# Edits to a minibinder against a DinB-like domain-containing protein

The target was a DinB-like domain-containing protein from Bacillaceae.

Target sequence: MNEEMLFKQMKFIRYRTIAQLDATTEEIADEIPTGFNNNLRWNFGHVIISQENIITYFLGEKGILPDSYTTLFNRGTTPRDWNQEVPTLTALRKALEEQYDRMVALCSGKVSELGANPLIFGPEYQFKTLGEAIGFTNFHESVHQGNINSLKLALGVKDLWAVEK

Starting binder sequence: QIENPYTPKQLENAIDYLAEQAKHAAPKGRREMLSIIDQLRKADADGDPEGMMRAAVGLTEQLM

This is the structural model for those sequences.
Amino acid sequence: MNEEMLFKQMKFIRYRTIAQLDATTEEIADEIPTGFNNNLRWNFGHVIISQENIITYFLGEKGILPDSYTTLFNRGTTPRDWNQEVPTLTALRKALEEQYDRMVALCSGKVSELGANPLIFGPEYQFKTLGEAIGFTNFHESVHQGNINSLKLALGVKDLWAVEK
Amino acid sequence: QIENPYTPKQLENAIDYLAEQAKHAAPKGRREMLSIIDQLRKADADGDPEGMMRAAVGLTEQLM
Repeated sequence: MNEEMLFKQMKFIRYRTIAQLDATTEEIADEIPTGFNNNLRWNFGHVIISQENIITYFLGEKGILPDSYTTLFNRGTTPRDWNQEVPTLTALRKALEEQYDRMVALCSGKVSELGANPLIFGPEYQFKTLGEAIGFTNFHESVHQGNINSLKLALGVKDLWAVEK
Repeated sequence: QIENPYTPKQLENAIDYLAEQAKHAAPKGRREMLSIIDQLRKADADGDPEGMMRAAVGLTEQLM
């Protein structure tokens, strides 16, 4: 398992997620278009909590994100049910940036090691090394980048990557 | 041919993880997590590797 390649991929994927956020306005972040069950803000928060959950579960480490991230952004949540203050896009951007350095700190030098807990998706799909878990988080974030672009298209955004002045 | 995907320690860790997550989950998510804990415990008590595999997949999907 090539650690350098996994972190290079993670860094690029996170750069693209942040670029998607930078091209998002607060005005559209909470809209849920017809046919969707979530919004742009939820997807950015979900990327953050999901990577924390997956890696810390795999390592047997305690998560560090505020409990509100679980309530607002965990799998199975929906912004339709939000009844508390949500992070701004600026706060989410900061969390996205900081999380890369955290993942390097937790995982560097360990990609060939067996985790404390495996990720189990079926009999043929069991991820047991830290490098495999990192690879899965890279895949999972990329799926959400697709969701973000689809949400933006459904909202009528013309240039998915344009940053407003 | 389905083998239990967890050692006893890994099963303990999985249950402890979901129990902690459930403390902070919204009501629907809490119910799902507690249900998965019950499934894990039942499969363990029954010596049911197929039931354990299904519950393990359910737990892993909660991370996503």

All structures and binding effects described here were predicted by computation, and none was measured.

## 1. Leu63Tyr

Leu63, in the binder's third helix, lay against target Asn53, Ile54 and Tyr57. With Leu63Tyr, predicted binding went down, and the starting design was kept. The tyrosine retained only Ile54 of these partners and made a backbone hydrogen bond to target His140. Binder Leu59 also lost target Tyr57, suggesting that the larger ring fitted poorly and disturbed its neighbours.

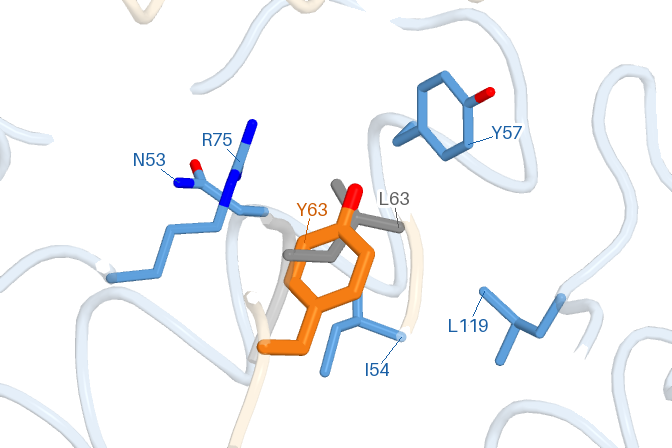
Leu63Tyr near target Asn53, Ile54 and Tyr57, with the old side chain gray, the new one orange and target residues blue. Throughout, dashed lines are the polar contacts of just the one model drawn; some don't hold up in repeat predictions, and the text doesn't count them.

## 2. Met64Phe

The binder's terminal Met64 nestled against target Phe121, Phe136 and His140, and its backbone hydrogen-bonded to His46, Ser50 and His140. Compared with the best design so far, Met64Phe was predicted to bind worse and was dropped. Phenylalanine lost those bonds and only grazed target Ile54, Arg75 and His140. A rigid ring probably could not settle where the flexible methionine had.

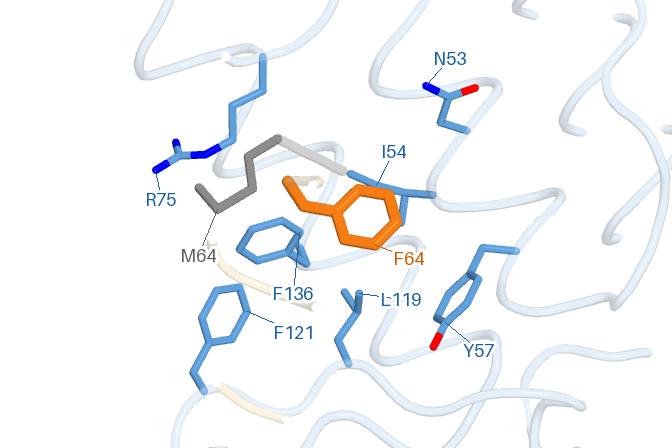
Met64Phe among target Ile54, Arg75, Phe121 and Phe136.

## 3. Met33Asp

Met33, in the binder's second helix, made only slight contact with target Asn74. Predicted affinity for Met33Asp was severely compromised, and the edit was discarded. No reliable bound arrangement emerged. So small a contact does not explain the loss, although a short, charged side chain may have unsettled the binder's own fold.

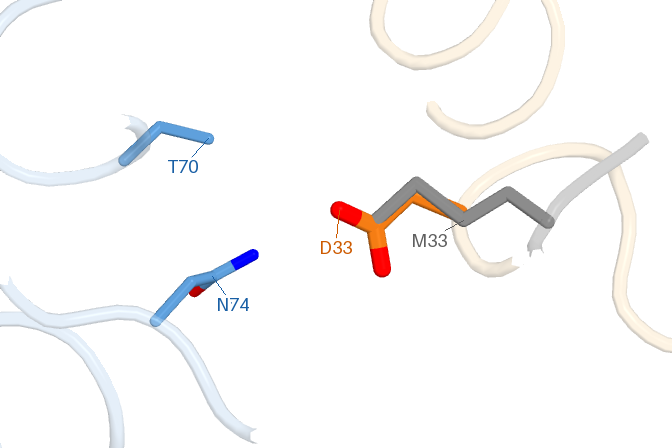
Met33Asp overlaid on the earlier design's pose, near target Thr70 and Asn74.

## 4. Ala56Glu

Ala56, in the binder's third helix, rested against target Ile120. The Ala56Glu variant was expected to engage the target far less strongly than the best design so far and was set aside. It could not be placed with confidence. Glutamate likely brought too much bulk and charge to a close hydrophobic contact.

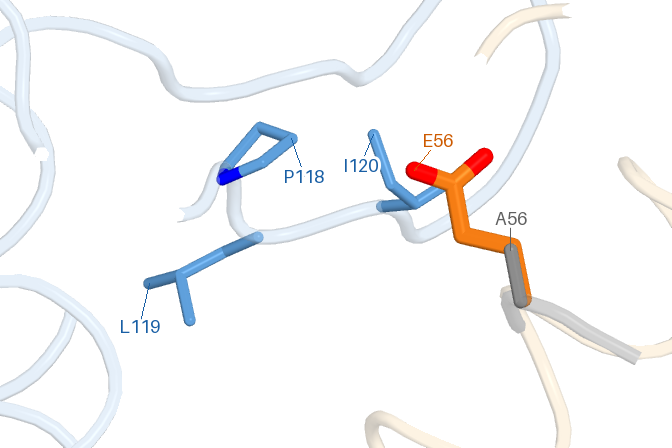
Ala56Glu overlaid on the earlier design's pose, beside target Pro118, Leu119 and Ile120.

## 5. Ala14Val and Leu59Trp

Ala14, in the binder's first helix, brushed target Tyr57 and Asn117, while Leu59, in the third, leaned on Tyr57. With Ala14Val and Leu59Trp together, predicted binding fell sharply, and neither was kept. Both new side chains contacted Tyr57, and the tryptophan also hydrogen-bonded to it. Two larger residues may have crowded this site, but their effects could not be separated.

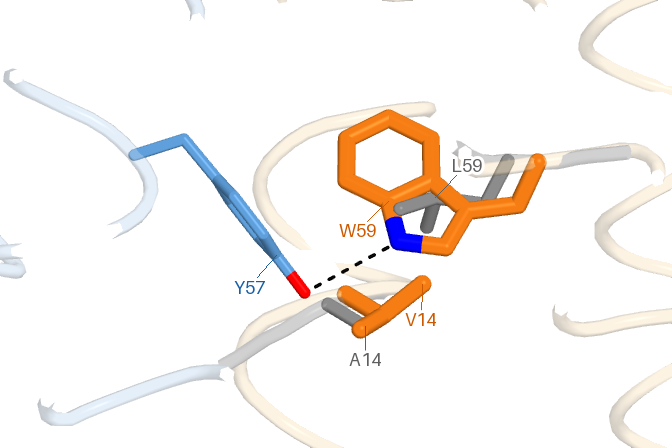
Ala14Val and Leu59Trp around target Tyr57.

## 6. Ala25Asp

Ala25, in the loop after the binder's first helix, lightly touched target Thr70. Set against the best design so far, Ala25Asp was predicted to bind far worse and was rejected. The model gave no dependable complex. The original contact offers little explanation, though a charge may be hard to accommodate so near the target surface.

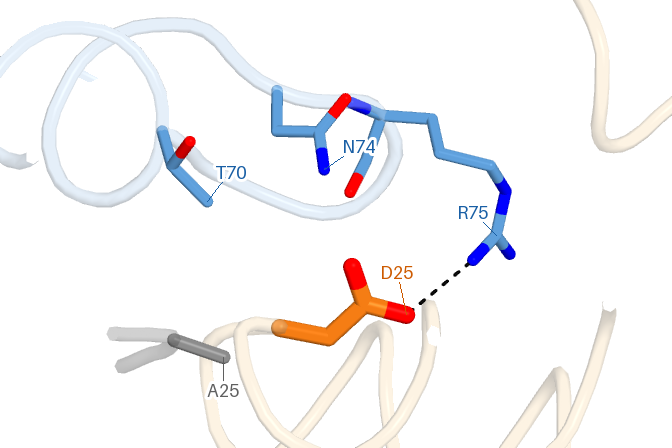
Ala25Asp near target Thr70, Asn74 and Arg75.

## 7. Ala14Asp

Ala14Asp was a single edit to the first-helix alanine that skirted target Tyr57 and Asn117. Its predicted affinity was badly compromised, and the alanine stayed. The variant's position on the target was uncertain. Space here may be limited, and a partly buried carboxylate would also be costly to strip of water.

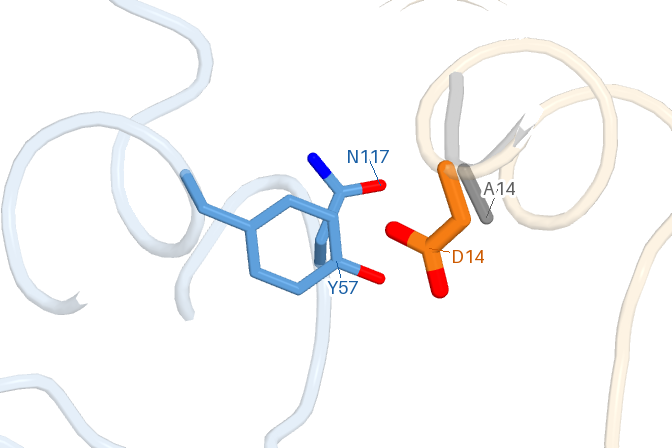
Ala14Asp overlaid on the earlier design's pose, with target Tyr57 and Asn117.

## 8. Ala14Trp and Ala26Ser

Ala14Trp changed the same binder residue near target Tyr57 and Asn117, while Ala26Ser changed a loop residue that grazed target Thr71. This variant was expected to engage the target much less strongly than the best design so far and was not retained. No convincing binding mode was found. Every design that enlarged Ala14 had fared poorly, consistent with a tight space, although Ser26 could have contributed here.

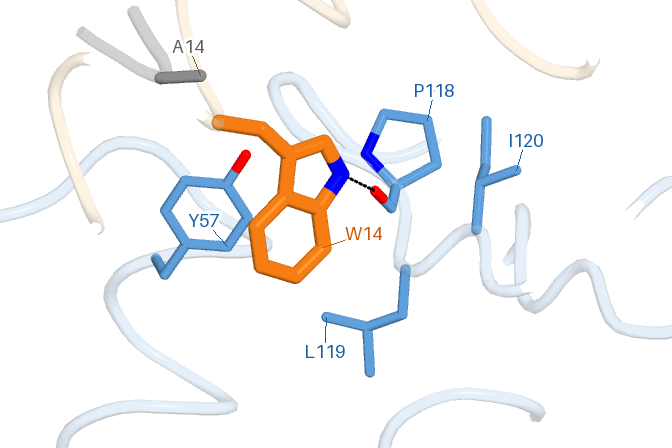
Ala14Trp with target Tyr57, Pro118, Leu119 and Ile120.

## 9. Tyr17Thr and Thr60Arg

Tyr17, in the binder's first helix, hydrogen-bonded to target Asn53 and lay against Tyr57. Thr60, in the third, contacted target Leu119, Ile120 and Phe121 and hydrogen-bonded to the Ile120 backbone. Tyr17Thr with Thr60Arg sent predicted binding steeply downward, and both were dropped.

Thr17 kept Tyr57 but lost Asn53. Arg60 kept the hydrogen bond and Phe121 but gave up the snug fit against Leu119 and Ile120. Binder Asn13 and Gln21 also lost their bonds to target Asn117 and Asn74. Either edit could have loosened the interface.

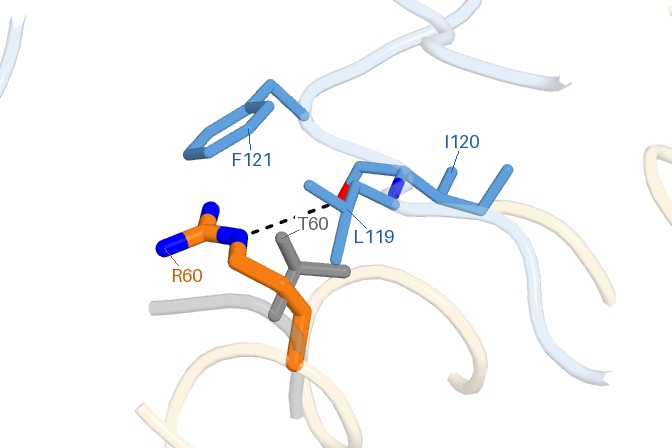
Thr60Arg beside target Leu119, Ile120 and Phe121.

## 10. Val57Ile and Leu59Tyr

In the binder's third helix, Val57 sat against target Ile120 and Phe121, and Leu59 against target Tyr57. Predicted binding with Val57Ile and Leu59Tyr was judged about equivalent to that of the best design so far, which was kept. Ile57 additionally reached target Gly122, Tyr59 stayed against target Tyr57, and binder Tyr17 gained a hydrogen bond to target Thr56. Binder Asn13 and Gln21 lost their hydrogen bonds, so gains and losses may have cancelled.

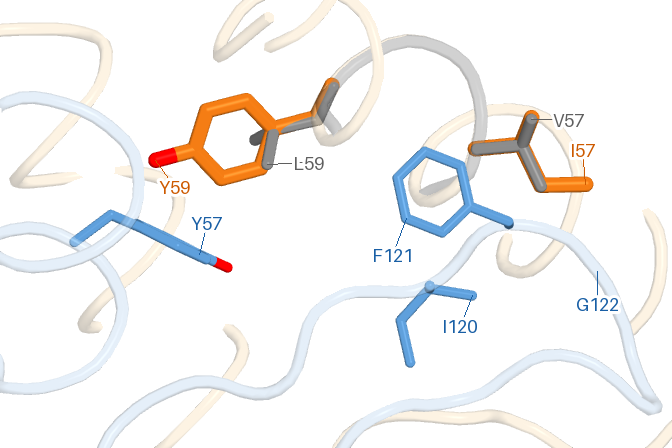
Val57Ile and Leu59Tyr with target Tyr57, Ile120, Phe121 and Gly122.

## 11. Gln62Glu

Gln62, late in the binder's third helix, made marginal contact with target Arg75. Predicted affinity for Gln62Glu was essentially unaltered, and the edit was not adopted. The glutamate formed a salt bridge with Arg75. Such pairs often yield little when exposed, because water already stabilizes both charges.

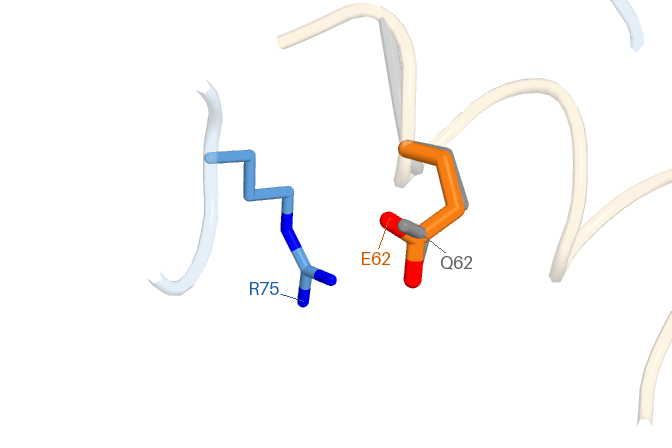
Gln62Glu beside target Arg75.

## 12. Asn13Asp

Asn13, in the binder's first helix, lay against target Asn117 and hydrogen-bonded to it. The Asn13Asp variant was expected to engage the target far more weakly than the best design so far and was discarded. It had no well-defined placement. Aspartate is similar in size, so the added charge or the loss of the amide's hydrogen-bond donor was the likely cause.

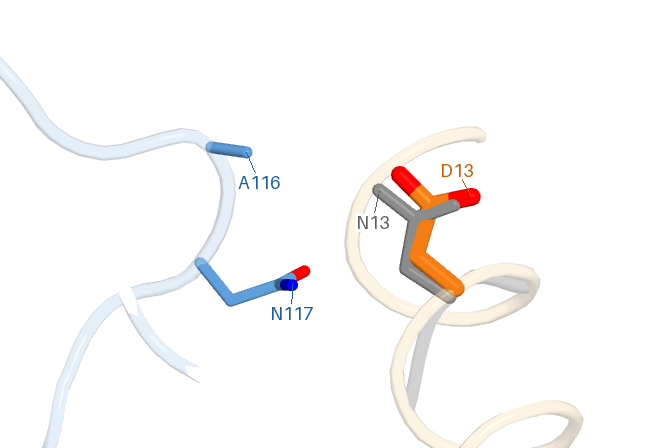
Asn13Asp overlaid on the earlier design's pose, near target Ala116 and Asn117.

## 13. Ile2Val

Ile2, in the binder's opening loop, rested on target Pro123. Ile2Val moved predicted binding in neither direction appreciably, and isoleucine was retained. The shorter valine only skimmed Pro123, suggesting that this peripheral contact contributed little.

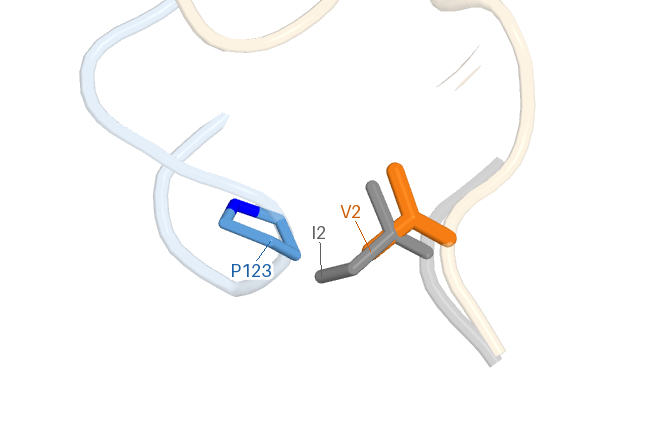
Ile2Val beside target Pro123.

## 14. Met53Gln and Gln62Leu

In the binder's third helix, Met53 covered target Gly122 and Pro123, and Gln62 just reached target Arg75. With Met53Gln and Gln62Leu, predicted binding was comparable to that of the best design so far, which remained the starting design. Gln53 kept only Pro123, Leu62 still grazed Arg75, and the backbone of binder Met64 lost its bond to target Ser50. Both positions appeared tolerant, unless their effects offset each other.

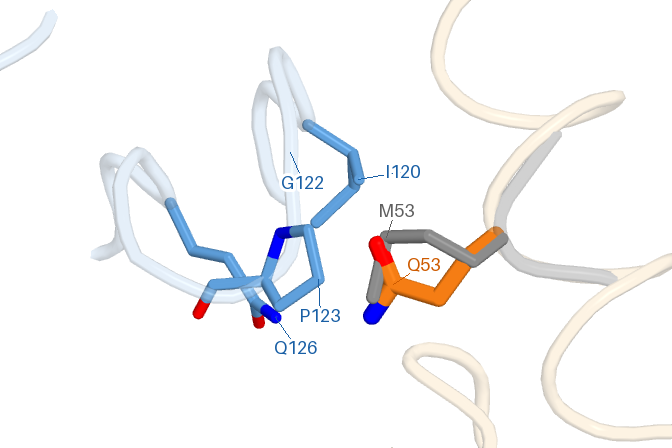
Met53Gln near target Ile120, Gly122, Pro123 and Gln126.

## 15. Gly29Val and Met64Leu

Gly29, in the binder's second helix, had no persistent target contact, while terminal Met64 lay against target Phe121, Phe136 and His140. Predicted affinity for Gly29Val with Met64Leu was improved, and this became the best design so far.

Val29 settled against target Gly76. Leu64 kept the same three partners and the backbone bonds to target His46 and His140, though not the one to Ser50. The added nonpolar contact was a plausible cause, but this design alone could not apportion credit. Binder Gln10 also bonded to the target Ala116 backbone, as it had in several designs without a predicted gain.

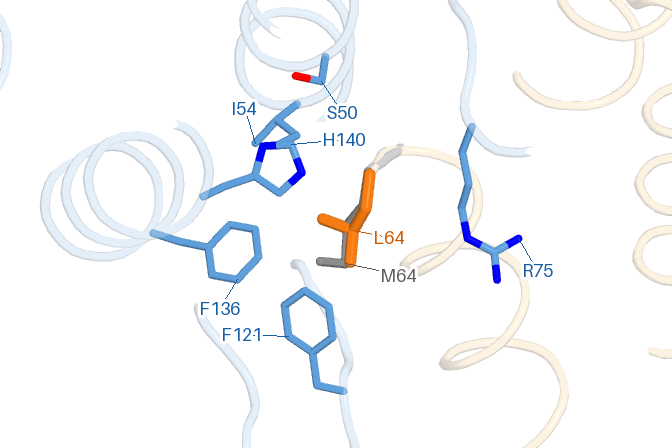
Met64Leu among target Ser50, Phe121, Phe136 and His140.

## 16. Gln62Lys and Leu64Met

Binder Gln62 lay at the edge of target Arg75, and Leu64 against target Phe121, Phe136 and His140. The variant with Gln62Lys and Leu64Met was expected to engage the target about as strongly as the best design so far and was not carried forward. Lys62 remained at the fringe of Arg75, and Met64 reproduced the leucine's contacts. Either both edits were neutral or they opposed each other.

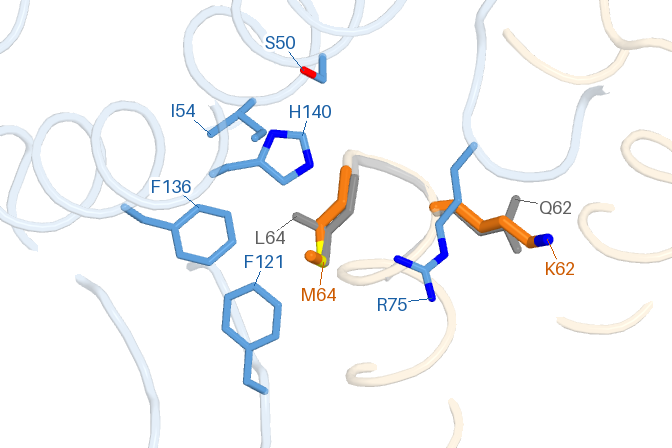
Gln62Lys and Leu64Met with target Arg75, Phe121, Phe136 and His140.

## 17. Leu64Met

Leu64Met alone changed the binder's terminal residue, which sat against target Phe121, Phe136 and His140. Predicted binding went up, and this became the best design so far. The contacts were unchanged and do not explain the gain, though the flexible, unbranched methionine may fit more comfortably than either leucine or phenylalanine. The result also suggested that Lys62 had cancelled this benefit in design 16, perhaps through repulsion from target Arg75.

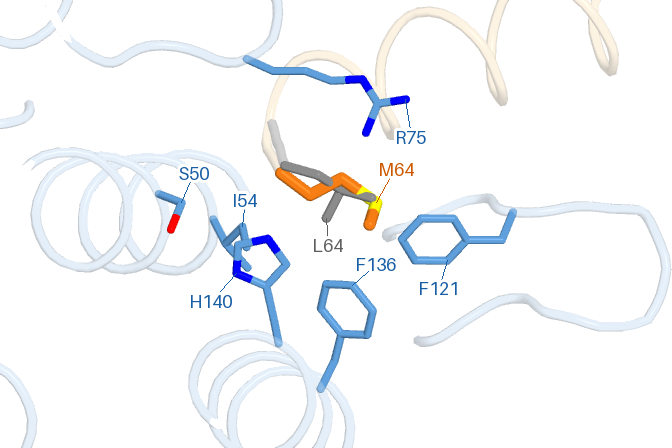
Leu64Met among target Ile54, Phe121, Phe136 and His140.

## 18. Met33Ser and Met53Gln

Met33, in the binder's second helix, brushed target Asn74, and Met53, in the third, covered target Gly122 and Pro123. Relative to the best design so far, Met33Ser with Met53Gln was predicted to bind worse, and neither edit was kept. Ser33 had no lasting target contact, and Gln53 retained only Pro123. Because Gln53 was tolerated in design 14 and Asp33 was not in design 3, losing Met33 was the likelier cause, although this was not isolated.

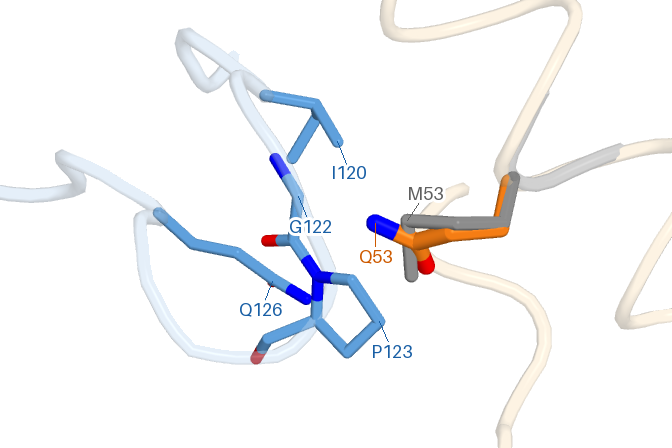
Met53Gln with target Ile120, Gly122, Pro123 and Gln126.

## Final design and preferences of the target

Final binder sequence: QIENPYTPKQLENAIDYLAEQAKHAAPKVRREMLSIIDQLRKADADGDPEGMMRAAVGLTEQLM

Design 17 was the best overall, with a confidently modelled interface and far better predicted binding than the start. With Met64 restored, its only difference was Gly29Val, which therefore accounted for the gain. Valine probably helped by covering target Gly76, and may also have stiffened the binder's second helix.

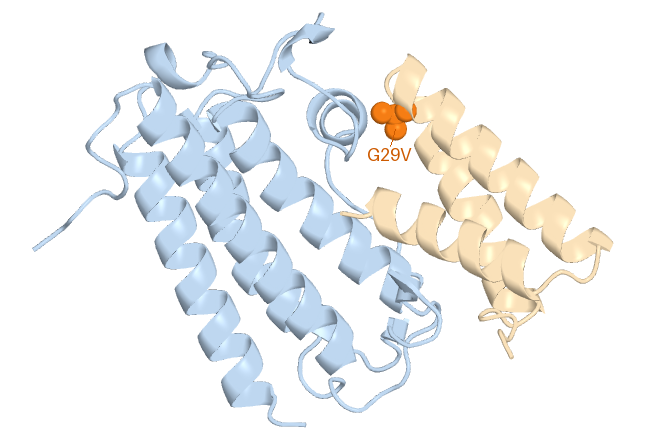
The final complex, with the target pale blue, the binder pale orange and the side chain that differs from the start as orange spheres.

The predictions favor a binder whose third helix presents compact, uncharged side chains to target Leu119, Ile120 and Phe121. Ala56, Val57 and Thr60 served this role, with Thr60 also bonding to the Ile120 backbone. They favor leucine at binder position 63 against target Asn53 and Tyr57, and a terminal methionine against target Phe121, Phe136 and His140, its backbone bonded to His46 and His140. Elsewhere on the binder, they favor valine at 29 over target Gly76, a neutral amide at 13 facing target Asn117, and a small residue at 14. Keeping Met33, and Tyr17 beside target Tyr57, also appears prudent.

Binder positions 2, 53 and 62 seemed more forgiving, although a salt bridge to target Arg75 brought no predicted gain and lysine beside it may carry a cost. The predictions argue against aromatic rings at binder positions 63 and 64, and most strongly against acidic side chains at 13, 14, 25, 33 and 56, even where the original residue made little contact with the target.